Designing a minibinder against a DUF4325 domain-containing protein

A phenylalanine set in a loop, with a second phenylalanine close by, is the most distinctive residue of this binding site. The target is a DUF4325 domain-containing protein from Sulfurimonadaceae, and the chain shown may be one domain of it.

Target sequence: MVINIKKETGGFEFVGSRGAGETIRKLMKKELDKGNSVTLDFVGIEQVTQSFIDEFFGIFIRAFGIEYIRGKVRLVNETQGIKDTINFVIKYSKERSA

The binder is a helical protein of 84 residues that meets the target with its second and third helices.

Starting design: MSKEERVRAAAEELKIVVDSDLEAEEYQDRVLHLINLILVNGDESIKELSRKYGRKLVRNIQEGFNRKEFKSITKEFLRDLDAL

Co-folded model of the target and the binder:
Amino acid sequence: MVINIKKETGGFEFVGSRGAGETIRKLMKKELDKGNSVTLDFVGIEQVTQSFIDEFFGIFIRAFGIEYIRGKVRLVNETQGIKDTINFVIKYSKERSA
Amino acid sequence: MSKEERVRAAAEELKIVVDSDLEAEEYQDRVLHLINLILVNGDESIKELSRKYGRKLVRNIQEGFNRKEFKSITKEFLRDLDAL
Repeated sequence: MVINIKKETGGFEFVGSRGAGETIRKLMKKELDKGNSVTLDFVGIEQVTQSFIDEFFGIFIRAFGIEYIRGKVRLVNETQGIKDTINFVIKYSKERSA
Repeated sequence: MSKEERVRAAAEELKIVVDSDLEAEEYQDRVLHLINLILVNGDESIKELSRKYGRKLVRNIQEGFNRKEFKSITKEFLRDLDAL
């Protein structure tokens, strides 16, 4: 399934709230619970915050481990700034998981 | 309501919010939301200004959120917006 981040979080170029992150987390969980892979499409997003990314990516890594997430979740159209933010959250979440 | 009126209303609300005592996370969310509204409804000059300051504000958050600096950046945005 492809999740259009901008469309699902209100149509804005800056996405920073944990509420927006929760919206994405619920959509991802629904698909992952079915055994499906998920593509996150960042088209039209200028920047995101660490809080937004953590609310779904960080939580899922801590719950399921990075290898499961790496096998189920793909990213497309992210800017370099978004990629850097995601990598920071991944690194932080790996250091805090067992 | 016209797009110009939506920009003006969001900017006026932002002037109130910038000096508020909202909790840090809510403060960040409210400021970014109002900048998003100004961006969406603004002409190209307003859009470019909103993107410039939006990037600065997100960077501040990512670097550990300095509320004094965040407030200063937002006030600078409002001054530059009024000058258009």

All structures and outcomes here are computed predictions, and no binding was measured. Each round makes a substitution in the reference, the best design so far, and compares the variant with it.

1. The substitution p.Ser72Arg alters a helix 4 serine that has no persistent contact with the target. The change is computed to be neutral, and the starting design remains the reference. Arginine finds no lasting partner either, probably because the position lies too far from the interface.

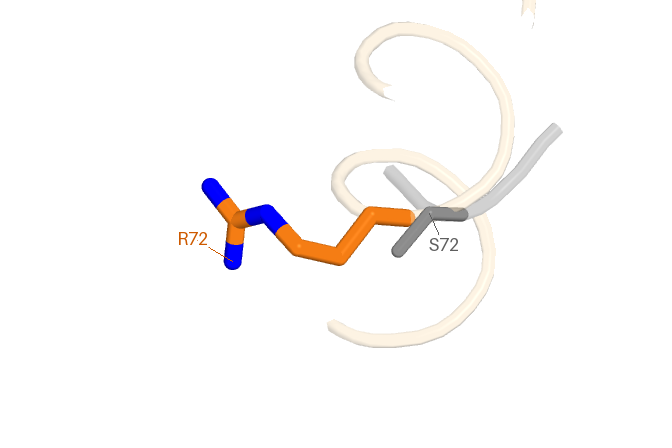
Binder substitution p.Ser72Arg, with the old side chain gray and the new one orange; target residues, blue in close-ups, are too distant to be drawn. In every panel, a dashed line is a polar contact in that particular model; the discussion ignores those that don't recur across predictions.

2. In p.Glu23Gly, a loop glutamate with no stable target contact gives up its side chain. The computed effect is negligible, so the reference stands. Gly23 also stays clear of the target, which suggests that the interface does not depend on a charge here.

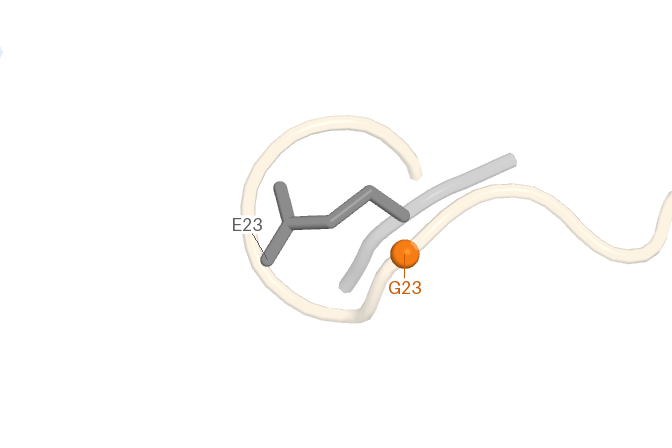
Binder substitution p.Glu23Gly, with no target residue near enough to be drawn.

3. Binder Ser50, in helix 3, only grazes target Phe14, and p.Ser50Asn gives it a larger polar side chain. This is computed to be strongly unfavorable and is discarded. Asparagine still just brushes the ring, while binder Arg55 loses its packing against it. The amide may disturb the neighboring side chains, although the contacts do not fully explain so large an effect.

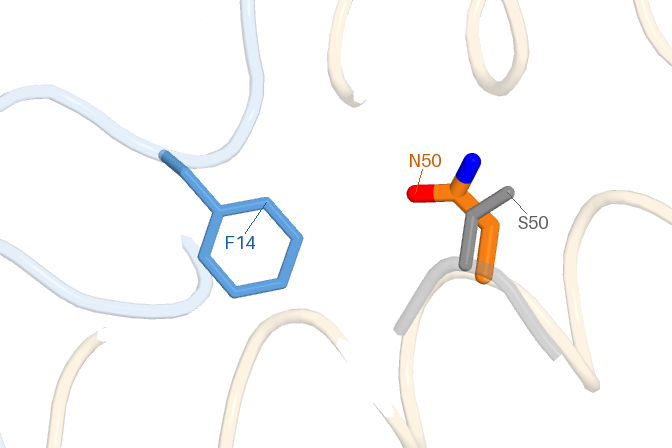
Binder substitution p.Ser50Asn beside target Phe14.

4. Asn36, in binder helix 2, rests against target Phe12 and Phe14 and hydrogen-bonds to the Phe14 backbone. Exchanging its amide for a carboxylate, p.Asn36Asp, is computed to be highly unfavorable. The discarded variant has no reliably predicted position on the target. Aspartate is nearly the same shape but cannot donate a hydrogen bond from its charged side chain, so loss of the backbone bond is a likely cause.

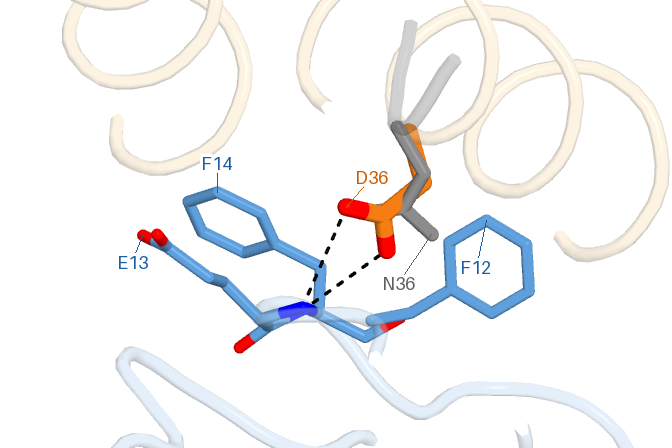
Binder substitution p.Asn36Asp with target Phe12, Glu13 and Phe14.

5. With p.Leu39Lys, a charged side chain replaces the helix 2 leucine that lies against target Glu13 and Phe14. The result is computed to be very unfavorable, and leucine stays. The arrangement of the complex becomes uncertain. Lysine could in principle pair with the glutamate, but the cost of placing a charge against the phenyl ring probably outweighs any gain.

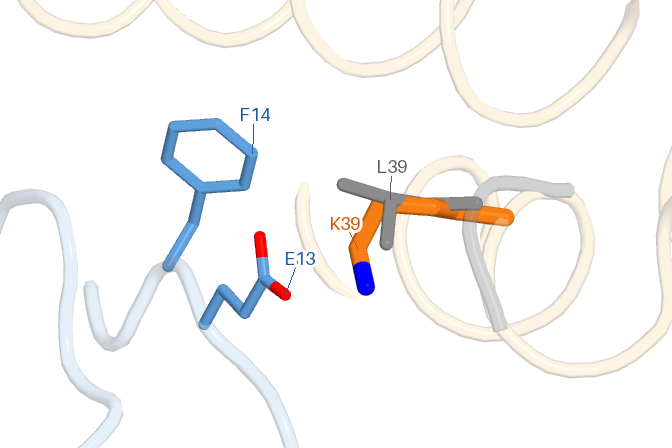
Binder substitution p.Leu39Lys with target Glu13 and Phe14.

6. The substitution p.Asn36Ala trims to a methyl group the binder side chain that touches both target phenylalanines and bonds to the Phe14 backbone. It is computed to be strongly unfavorable and is not kept. No dependable binding geometry emerges. Because alanine is uncharged, the aspartate result probably reflects more than an unwelcome charge.

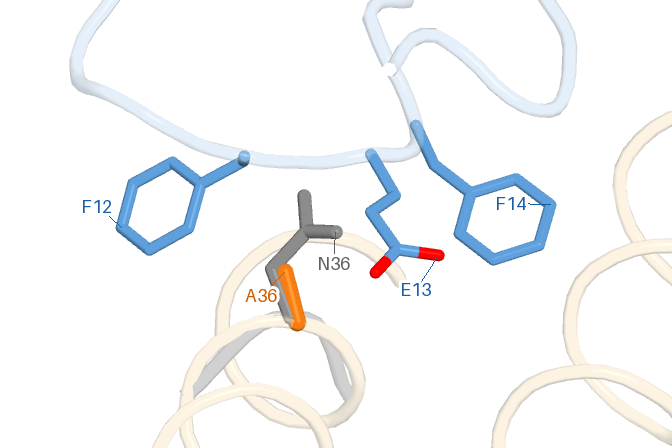
Binder substitution p.Asn36Ala, laid onto the reference pose, with target Phe12, Glu13 and Phe14.

7. At the same position, p.Asn36Val offers target Phe12 and Phe14 a branched hydrocarbon in place of the hydrogen-bonding amide. Valine, too, is computed to be unfavorable by a wide margin, leaving the reference unchanged. The binder again cannot be placed with confidence. Nonpolar surface apparently does not make up for the bond to the target backbone.

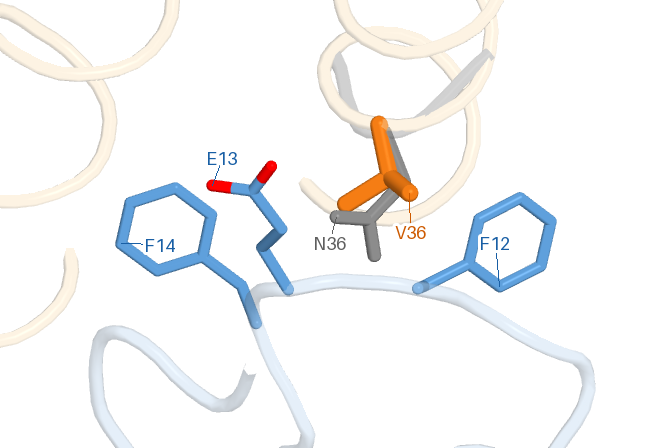
Binder substitution p.Asn36Val, overlaid on the reference pose, with target Phe12, Glu13 and Phe14.

8. Binder Glu25, in helix 2, lies along target Arg18 and forms a salt bridge with it. Its replacement in p.Glu25Leu is computed to be highly unfavorable, so glutamate is retained. Leucine keeps no regular contact with the target. The attraction between opposite charges is probably what holds the two flexible side chains together.

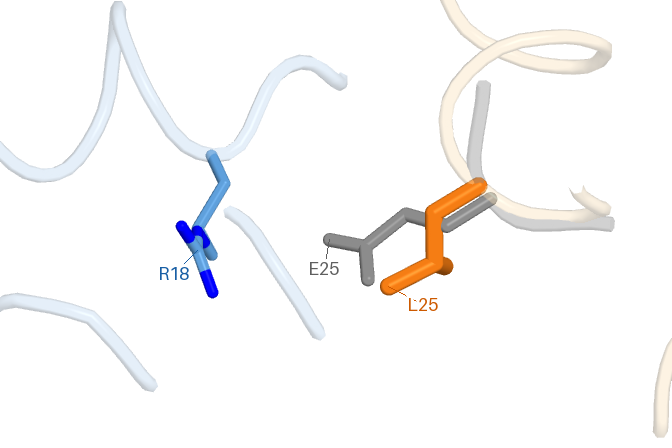
Binder substitution p.Glu25Leu near target Arg18.

9. In p.Leu37Trp, a large aromatic group replaces a helix 2 leucine that touches target Phe12. The exchange is computed to be about neutral and is not carried forward. Tryptophan still meets Phe12, but packing is lost between binder Val58 and target Phe14, and between binder Gln62 and target Gln50. The position seems to accept extra bulk without profiting from it.

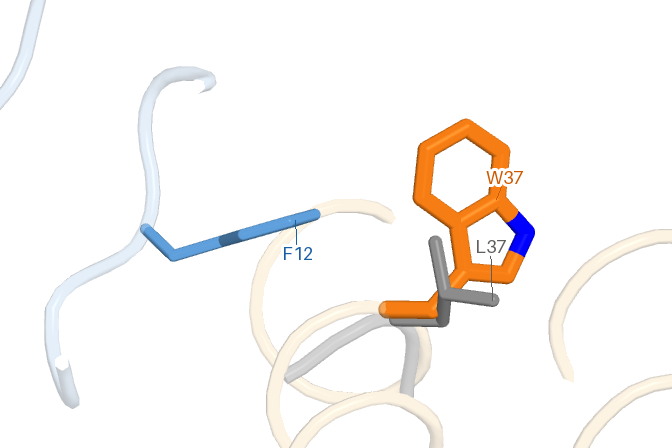
Binder substitution p.Leu37Trp beside target Phe12.

10. Gly54, in binder helix 3, makes only glancing contact with target Phe14. Adding a side chain through p.Gly54Leu is computed to be favorable, and this variant becomes the reference. Leu54 sits against the ring, probably filling space that glycine leaves empty, and leucine also suits a helix better. The gain comes even though binder Leu39, Val58 and Gln62 lose their packing with target Glu13, Phe14 and Gln50, respectively.

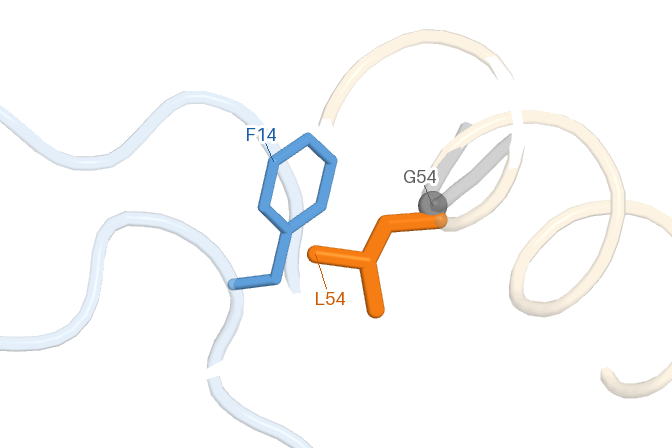
Binder substitution p.Gly54Leu beside target Phe14.

11. In the new reference, binder Asn36 touches target Phe12 and retains its bond to the Phe14 backbone. Introducing an aromatic ring with p.Asn36Phe is computed to be strongly unfavorable, and asparagine stays. The prediction settles on no trustworthy complex. Crowding may contribute, but the simplest inference from all four replacements is that the position needs its hydrogen-bonding amide.

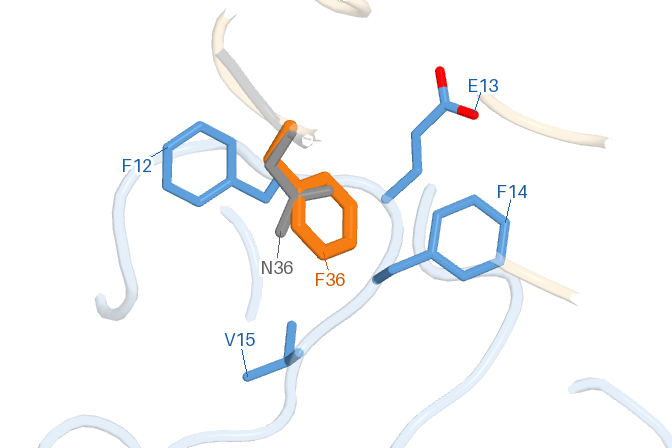
Binder substitution p.Asn36Phe, laid onto the reference pose, with target Phe12, Glu13, Phe14 and Val15.

12. The substitution p.Glu25Phe puts a ring where the binder glutamate contacts target Arg18 and pairs with its charge. This is computed to be unfavorable and is set aside. Phenylalanine does lie against the arginine, but it cannot form a salt bridge. That remaining contact may explain why the penalty is milder than for leucine, although the two rounds use different references.

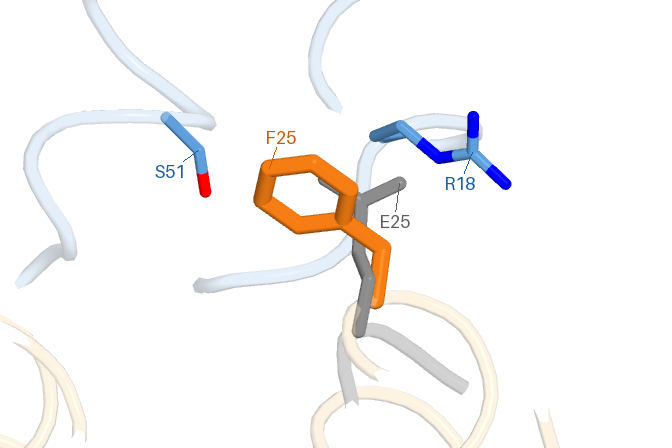
Binder substitution p.Glu25Phe with target Arg18 and Ser51.

13. Binder Arg51, in helix 3, forms a salt bridge with target Glu13 and, in this reference, also touches Phe14. The effect of p.Arg51Tyr is computed to be very unfavorable, so the reference holds. Tyrosine contacts both target residues and hydrogen-bonds to Glu13. A neutral hydrogen bond appears to be a poor replacement for the charge pair, even with added packing.

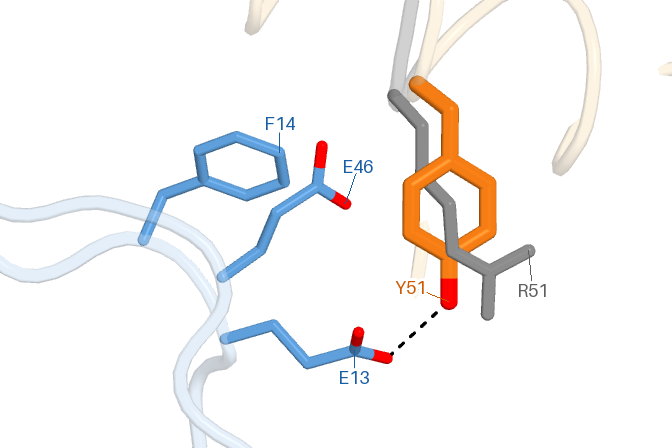
Binder substitution p.Arg51Tyr with target Glu13, Phe14 and Glu46.

14. With p.Arg51His, a shorter side chain replaces the same arginine, the partner of target Glu13 and Phe14. Histidine is likewise computed to be strongly unfavorable and is dropped. It hydrogen-bonds to target Glu46 and keeps neither original contact. Since histidine is mostly uncharged at neutral pH, both variants suggest a need for a positive charge that reaches Glu13.

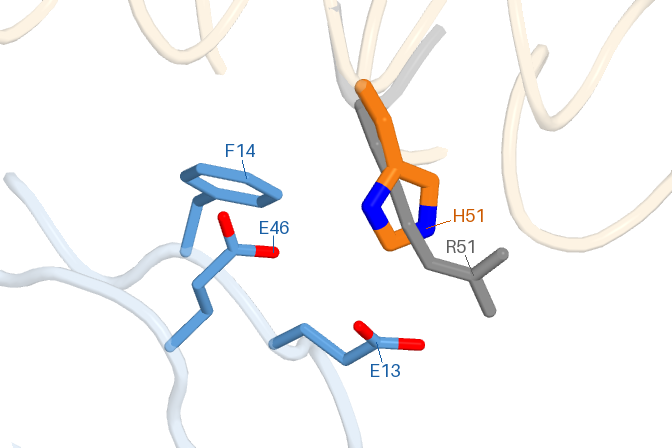
Binder substitution p.Arg51His with target Glu13, Phe14 and Glu46.

15. Val40, in binder helix 2, leans on target Phe12, and p.Val40Asn makes this position polar. The change is computed to be favorable and joins Leu54 in the reference. Asn40 preserves the Phe12 contact and adds a hydrogen bond to the backbone of target Gly11, while binder Leu39 regains its packing with target Glu13. The added bond probably helps secure the target loop along the helix.

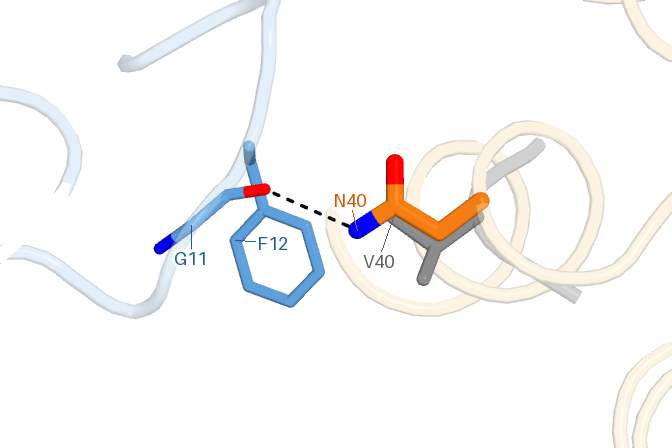
Binder substitution p.Val40Asn with target Gly11 and Phe12.

16. Binder Arg55, in helix 3, lies against target Phe14 and Glu46 and forms a salt bridge with the latter. Shortening and neutralizing it by p.Arg55Asn is computed to be unfavorable, and arginine is kept. Asn55 still touches Phe14 but no longer engages Glu46, so the lost charge pair is a likely cause.

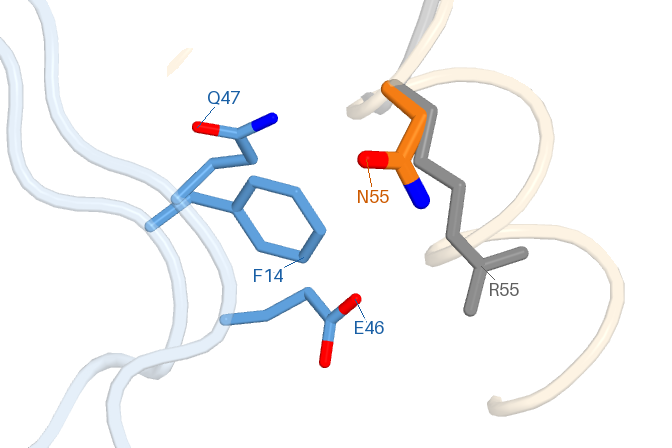
Binder substitution p.Arg55Asn with target Phe14, Glu46 and Gln47.

The best design overall carries p.Val40Asn + p.Gly54Leu, a combination computed to be strongly favorable relative to the start. Its interface is predicted with confidence.

Final design: MSKEERVRAAAEELKIVVDSDLEAEEYQDRVLHLINLILNNGDESIKELSRKYLRKLVRNIQEGFNRKEFKSITKEFLRDLDAL

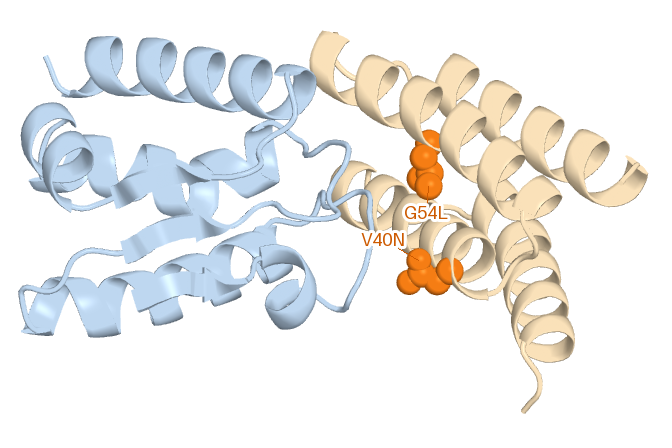
The whole final complex, with the target pale blue, the binder pale orange and the side chains from p.Val40Asn + p.Gly54Leu as orange spheres.

The predictions favor a binder that engages both the backbone and the rings of the target loop from Gly11 to Phe14. Asparagines at binder positions 36 and 40 supply the backbone hydrogen bonds, and leucines at 39 and 54 cover target Phe14. Binder position 37 accepts leucine or tryptophan against target Phe12. Around this center, the predictions favor complementary charges: binder Glu25 with target Arg18, binder Arg51 with target Glu13, and binder Arg55 with target Glu46. Binder Asp29, His33, Val58, Ile61 and Gln62 complete the modelled interface, but their preferences are untested.

On this evidence, a design should avoid replacing the amide at binder position 36, putting a charge at 39, or enlarging Ser50 to asparagine. It should also avoid trading a salt bridge for a neutral side chain, even one that still touches the target.